A strand with an exposed edge offers a binder backbone hydrogen bonds, but when charged side chains surround it, the binder must satisfy those too, in competition with water. That is the problem posed by this site on nicotinamide-nucleotide amidase from Alphaproteobacteria. Every structure here is a model, and every effect on binding is computed rather than measured.

The target: MSLFPQDIISTAEAIIRDFTAAGLMVSTAESCTGGLIAGALTDISGSSAVVDRGFVTYTNSAKMEVLGVQAETLLRFGAVSEETARQMVHGALFRSRAEIAVAVTGIAGPGGGSAEKPVGLVHLAAKSRAGAIIHRKMLYGDIGRSEVRLATIRTALEMVRSLLAA

The starting minibinder, 83 residues long: MATVVKKARMSYKEFDELVDELAKEVLEKDVEYEVVARSGNRERSAKIKVKKGEDGRPYVVIDYEGNLMPPDEEVDVEVKRKR

In the starting model, the binder's fourth strand pairs with the target's, with binder Val60, Ile62 and Tyr64 bonding to the backbone of target Leu139, Lys137 and His135. All mutations are in the binder, and each variant is built on and compared with the best design so far.

## Variant 1: Y59V, L68F

Tyr59 lies against the target's Met138 and Tyr140, and loop residue Leu68 against its Glu82 and Arg86. Shrinking the first and enlarging the second is predicted to be deleterious. The model cannot place this binder reliably, so it offers no contacts to explain why.

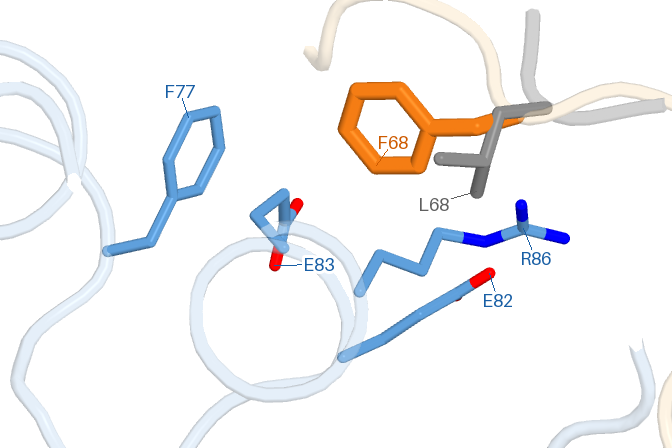
L68F near target Phe77, Glu82, Glu83 and Arg86, with the old side chain gray, the new one orange and target residues blue. These views use one predicted model apiece and draw its polar contacts as dashes; some don't hold up in repeat predictions, and the text doesn't count them.

## Variant 2: D16R, E54Q, R57N, L68F

Asp16, in the first helix, has no lasting contact. Glu54 touches the target's Arg154 and like-charged Asp7, Arg57 bonds to its Ile143 backbone, and Leu68 meets its Glu82 and Arg86.

This combination ranks better and is carried forward. Arg16 forms salt bridges with target Glu82 and Glu83, Gln54 keeps Arg154 without the charge conflict, and Phe68 also reaches Ile133, while Asn57 loses touch. Better charge matching is a plausible cause, though no mutation is isolated.

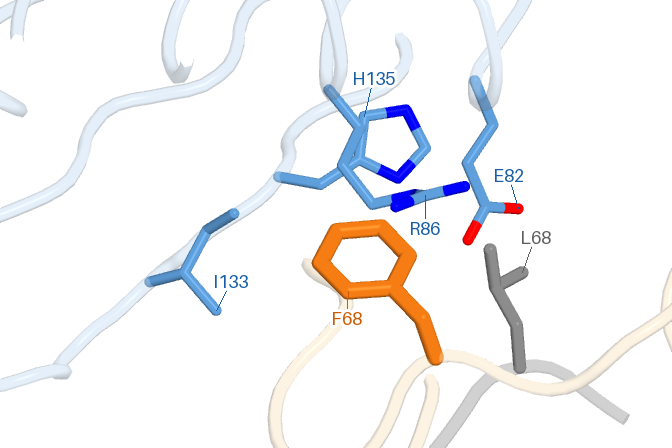
L68F beside target Glu82, Arg86, Ile133 and His135.

## Variant 3: D55R, Y59V

Loop residue Asp55 only grazes the target's Ile143, while Tyr59 covers its Met138 and Tyr140. The pair brings a predicted gain, and both stay. Arg55 forms a salt bridge with target Glu147, Val59 retains Tyr140, and binder Asn57 now bonds to that tyrosine's backbone. Y59V and L68F, which ranked worse in variant 1, now coexist, so context evidently matters.

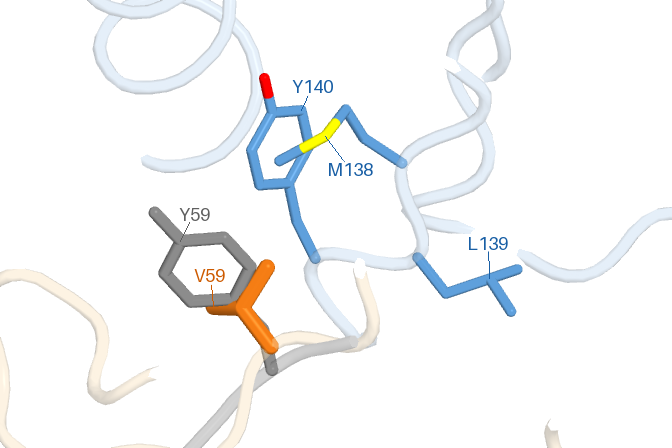
Y59V beside target Met138, Leu139 and Tyr140.

## Variant 4: R16N, N57T, D63T, F68W

On the target, Arg16 pairs with Glu82 and Glu83, Asn57 with the Tyr140 backbone and Asp63 with Arg136, while Phe68 rests on Glu82 and Arg86.

The variant ranks lower. Asn16 disengages, Thr57 loses the backbone bond, and Thr63 holds Arg136 by a hydrogen bond in place of a salt bridge. Trp68 adds contact with Glu83, apparently too little to offset those losses.

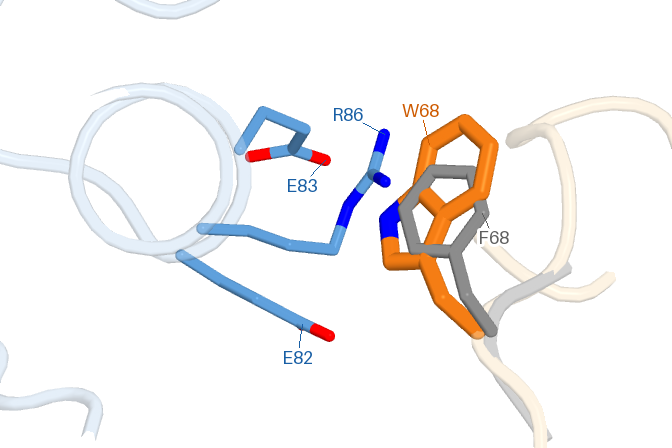
F68W beside target Glu82, Glu83 and Arg86.

## Variant 5: R44Y, R55K, V59S, D63E

Arg44, on the third strand, engages the target's Glu82 and His135. Arg55 pairs with its Glu147, Val59 touches its Tyr140, and Asp63 pairs with its Arg136.

The result is a large predicted loss, with no dependable bound structure. R55K and D63E preserve charge, so losing the charge at 44 or the nonpolar side chain at 59 may matter more.

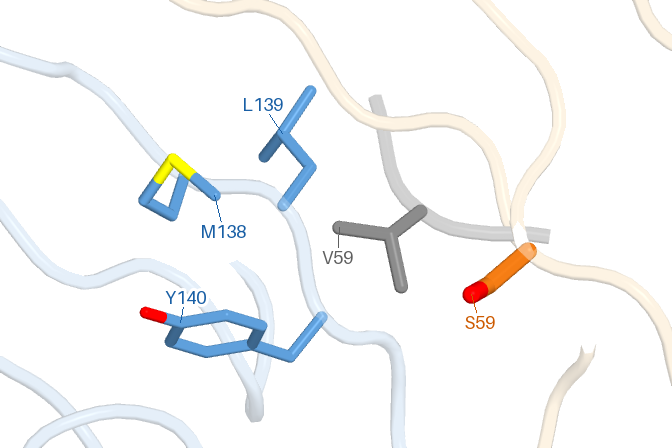
V59S near target Met138, Leu139 and Tyr140.

## Variant 6: N57P, V61R

Asn57 bonds to the backbone of the target's Tyr140, and Val61 sits on its Met138. These mutations are predicted to diminish binding sharply.

Pro57 touches target Ile143 but cannot donate a hydrogen bond. Arg61 reaches target Glu158, yet also crowds the positive Arg136. Binder Gln54 and Arg55 lose their partners too, suggesting a disturbed loop.

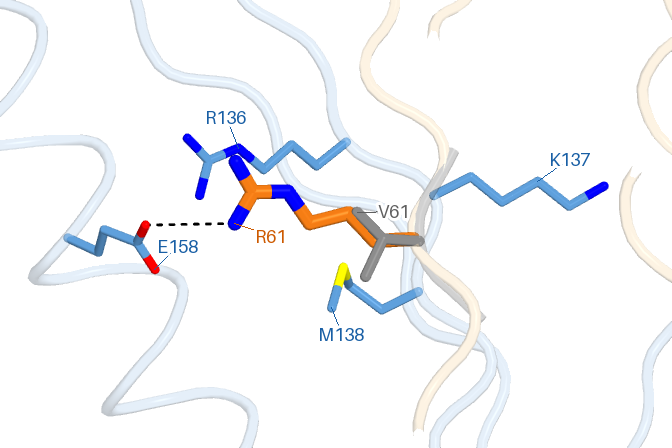
V61R among target Arg136, Lys137, Met138 and Glu158.

## Variant 7: R16E, R44Q, Y64W, P71E

Arg16 and Arg44 both pair with the target's Glu82, Tyr64 lies along its His135, and Pro71 touches its Phe77. This set ranks far worse, and its placement is uncertain. A likely factor is that the target's acidic patch loses its arginine partners and faces a glutamate instead.

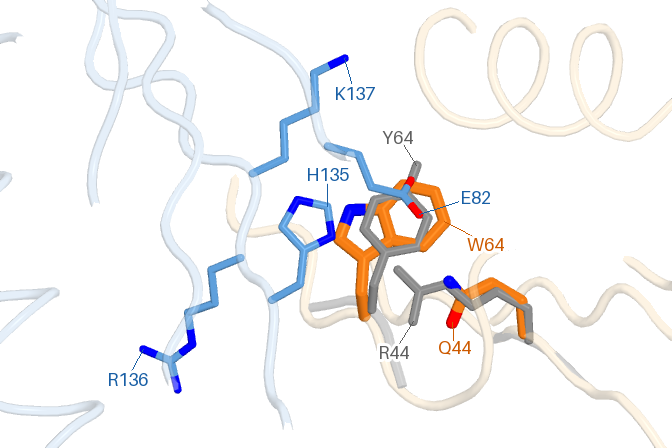
Y64W and R44Q, overlaid on the earlier design's pose, near target Glu82, His135, Arg136 and Lys137.

## Variant 8: K51D, V60M

Lys51 brushes the target's Met138 and Glu158, while Val60 meets its Leu139 through both backbone and side chain. The change is predicted to be neutral and is not kept. Asp51 makes no stable contact, and Met60 does what valine did, suggesting some latitude in nonpolar size there.

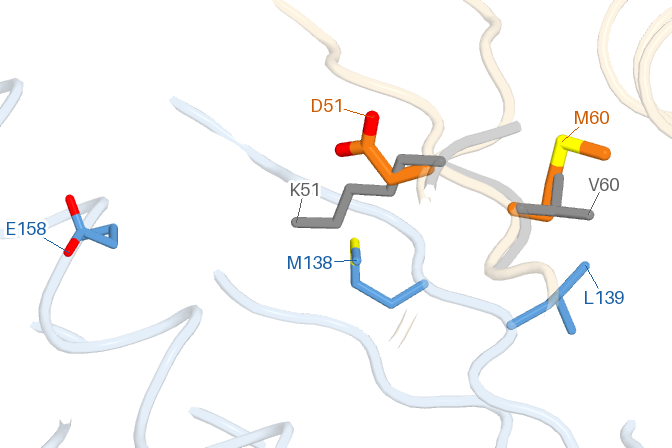
V60M and K51D near target Met138, Leu139 and Glu158.

## Variant 9: A23V, F68M

Helical Ala23 has no regular partner, and Phe68 rests on the target's Glu82 and Arg86. The ranking is essentially unchanged, so neither mutation is adopted. Val23 just reaches target Leu139, and Met68 spans Glu82, Glu83 and Arg86. An aromatic ring seems optional at 68.

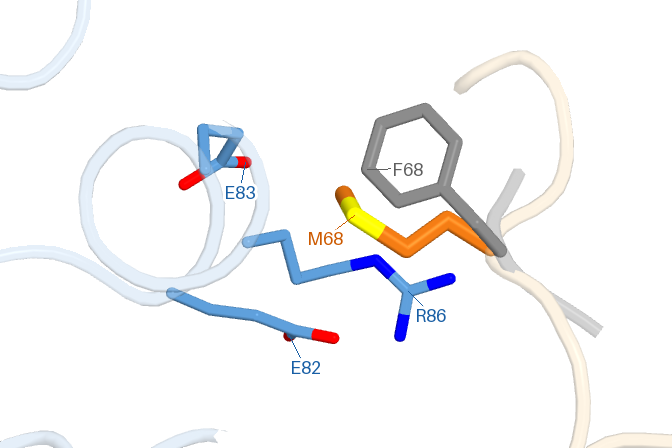
F68M beside target Glu82, Glu83 and Arg86.

## Variant 10: Y12W, R44Y, R55L, I62T

Tyr12 and Arg44 both bond to the target's Glu82, Arg55 pairs with its Glu147, and Ile62 lies along its Lys137. Replacing them is predicted to be strongly deleterious, leaving no trustworthy pose. The new side chains cannot form salt bridges, and threonine offers less nonpolar surface for the lysine's hydrocarbon stem. Either could contribute.

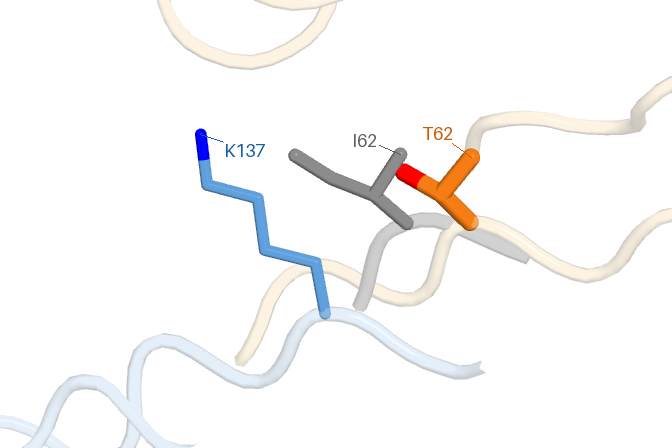
I62T near target Lys137.

## Variant 11: D30G, R42K

Neither loop residue Asp30 nor strand residue Arg42 is in sustained contact with the target. The variant ranks higher and becomes the best design so far. Gly30 and Lys42 stay out of the interface too, and binder Tyr12 and Arg44 actually lose hydrogen bonds, so the contacts do not explain the gain.

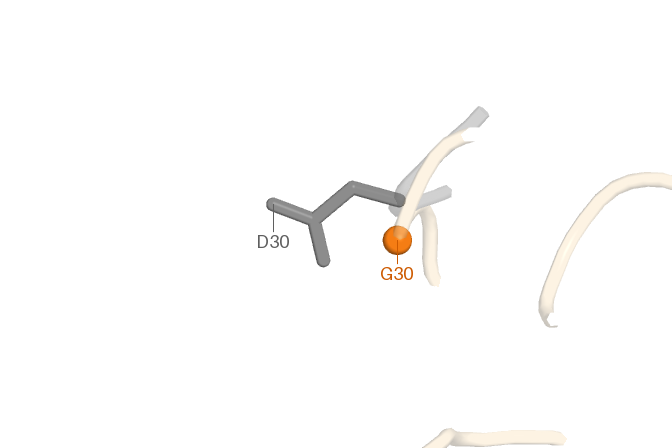
D30G, with no target residue close enough to draw.

## Variant 12: D20N, V61L

Helical Asp20 forms a salt bridge with the target's Lys137, and Val61 sits on its Met138. These conservative mutations produce a large predicted loss. Asn20 still hydrogen-bonds to the lysine, and Leu61 still touches the methionine. The missing charge could be responsible, as could leucine's greater bulk and weaker preference for strands.

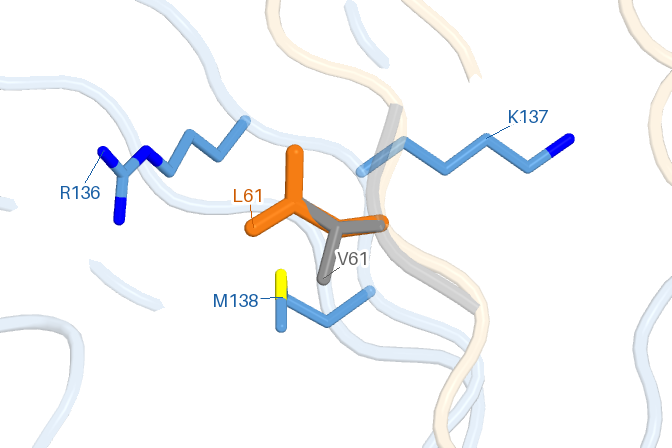
V61L beside target Arg136, Lys137 and Met138.

## Variant 13: D20Y, Y64Q

Asp20 pairs with the target's Lys137, and Tyr64 meets its His135 through backbone and side chain. This variant ranks much lower, and the model finds no convincing way to dock it. As in variant 12, the lysine loses its acidic partner, which points tentatively to position 20.

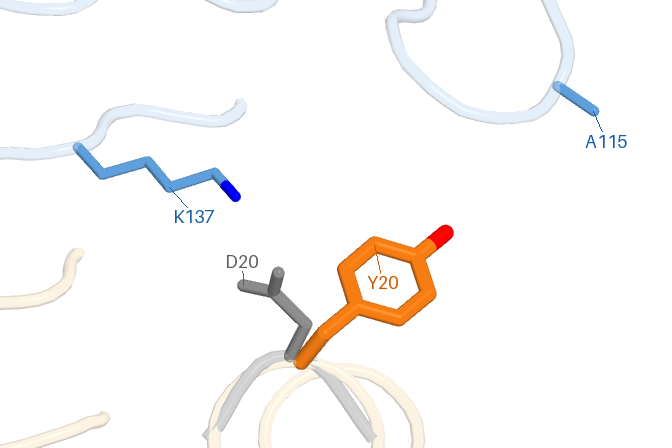
D20Y, overlaid on the earlier design's pose, near target Ala115 and Lys137.

## Variant 14: R16F, Q54E

Arg16 bridges the target's Glu82 and Glu83, and Gln54 leans on its Arg154. A steep drop in predicted binding follows. Phe16 touches Glu82 but cannot balance its charge. Glu54 gains a salt bridge with Arg154 while reviving the conflict with target Asp7, so the net exchange of charges looks unfavorable.

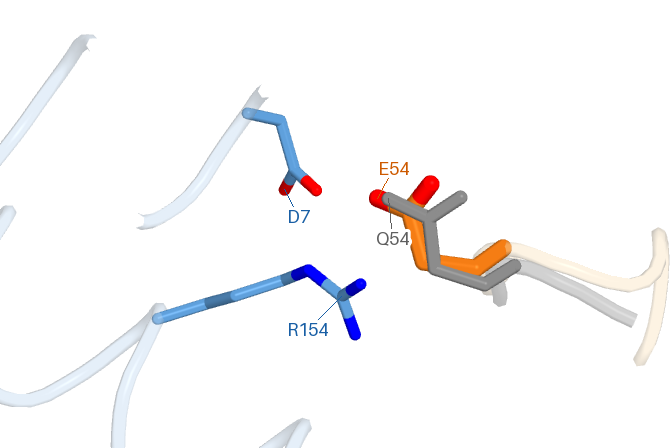
Q54E near target Asp7 and Arg154.

## Variant 15: S45T, Y64Q

Ser45, on the third strand, has no persistent contact, while Tyr64 lies against the target's His135. The pair is predicted to boost binding and is kept.

Thr45 stays off the target. Gln64 preserves the backbone pairing and adds hydrogen bonds to target Glu82 and His135, making it the likelier contributor, though threonine may stabilize its own strand. This also strengthens the case against D20Y in variant 13.

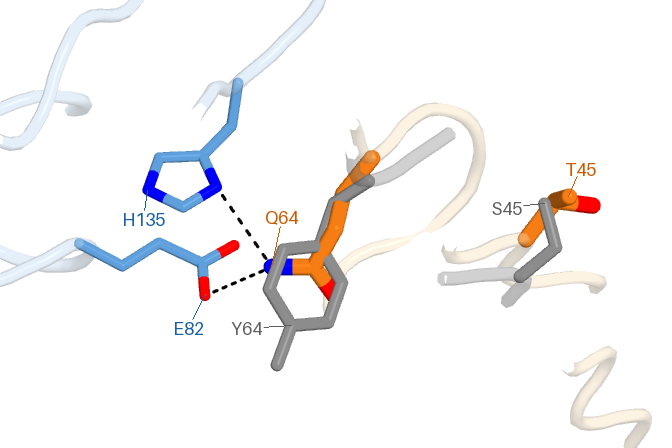
Y64Q and S45T near target Glu82 and His135.

## What the target wants

Variant 15 is the best overall and ranks far better than the start. It carries D16R, D30G, R42K, S45T, E54Q, D55R, R57N, Y59V, Y64Q and L68F.

Its sequence: MATVVKKARMSYKEFRELVDELAKEVLEKGVEYEVVARSGNKERTAKIKVKKGQRGNPVVVIDQEGNFMPPDEEVDVEVKRKR

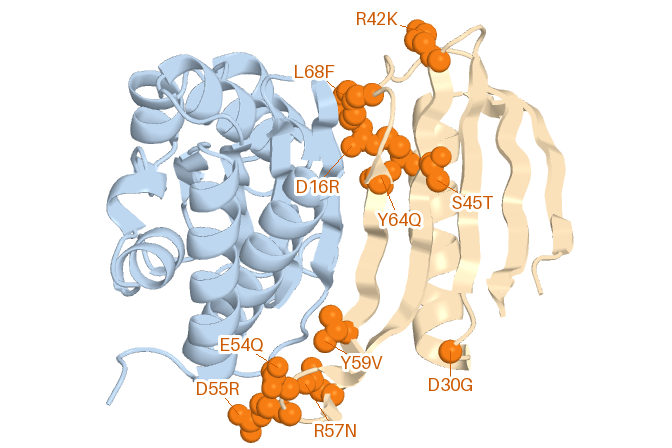
The final complex, with the target pale blue, the binder pale orange and side chains that differ from the start as orange spheres.

The predictions favor a paired strand through binder positions 60, 62 and 64, with nonpolar side chains from 59 to 62 and a compact valine at 61. Glutamine at 64 suits the target's Glu82 and His135, asparagine at 57 its Tyr140 backbone, and phenylalanine or methionine at 68 the surface around its Arg86.

Around that strand, they favor complementary charges: binder Arg16 and Arg44 at the target's Glu82 patch, Arg55 against its Glu147, Asp20 with its Lys137, and Asp63 with its Arg136. Neutral Gln54 suits the spot where target Asp7 and Arg154 lie close together.

Although no mutation was tested alone, the predictions argue against removing those charges, enlarging position 61, putting proline at 57, or gaining a salt bridge at the price of a neighboring like charge.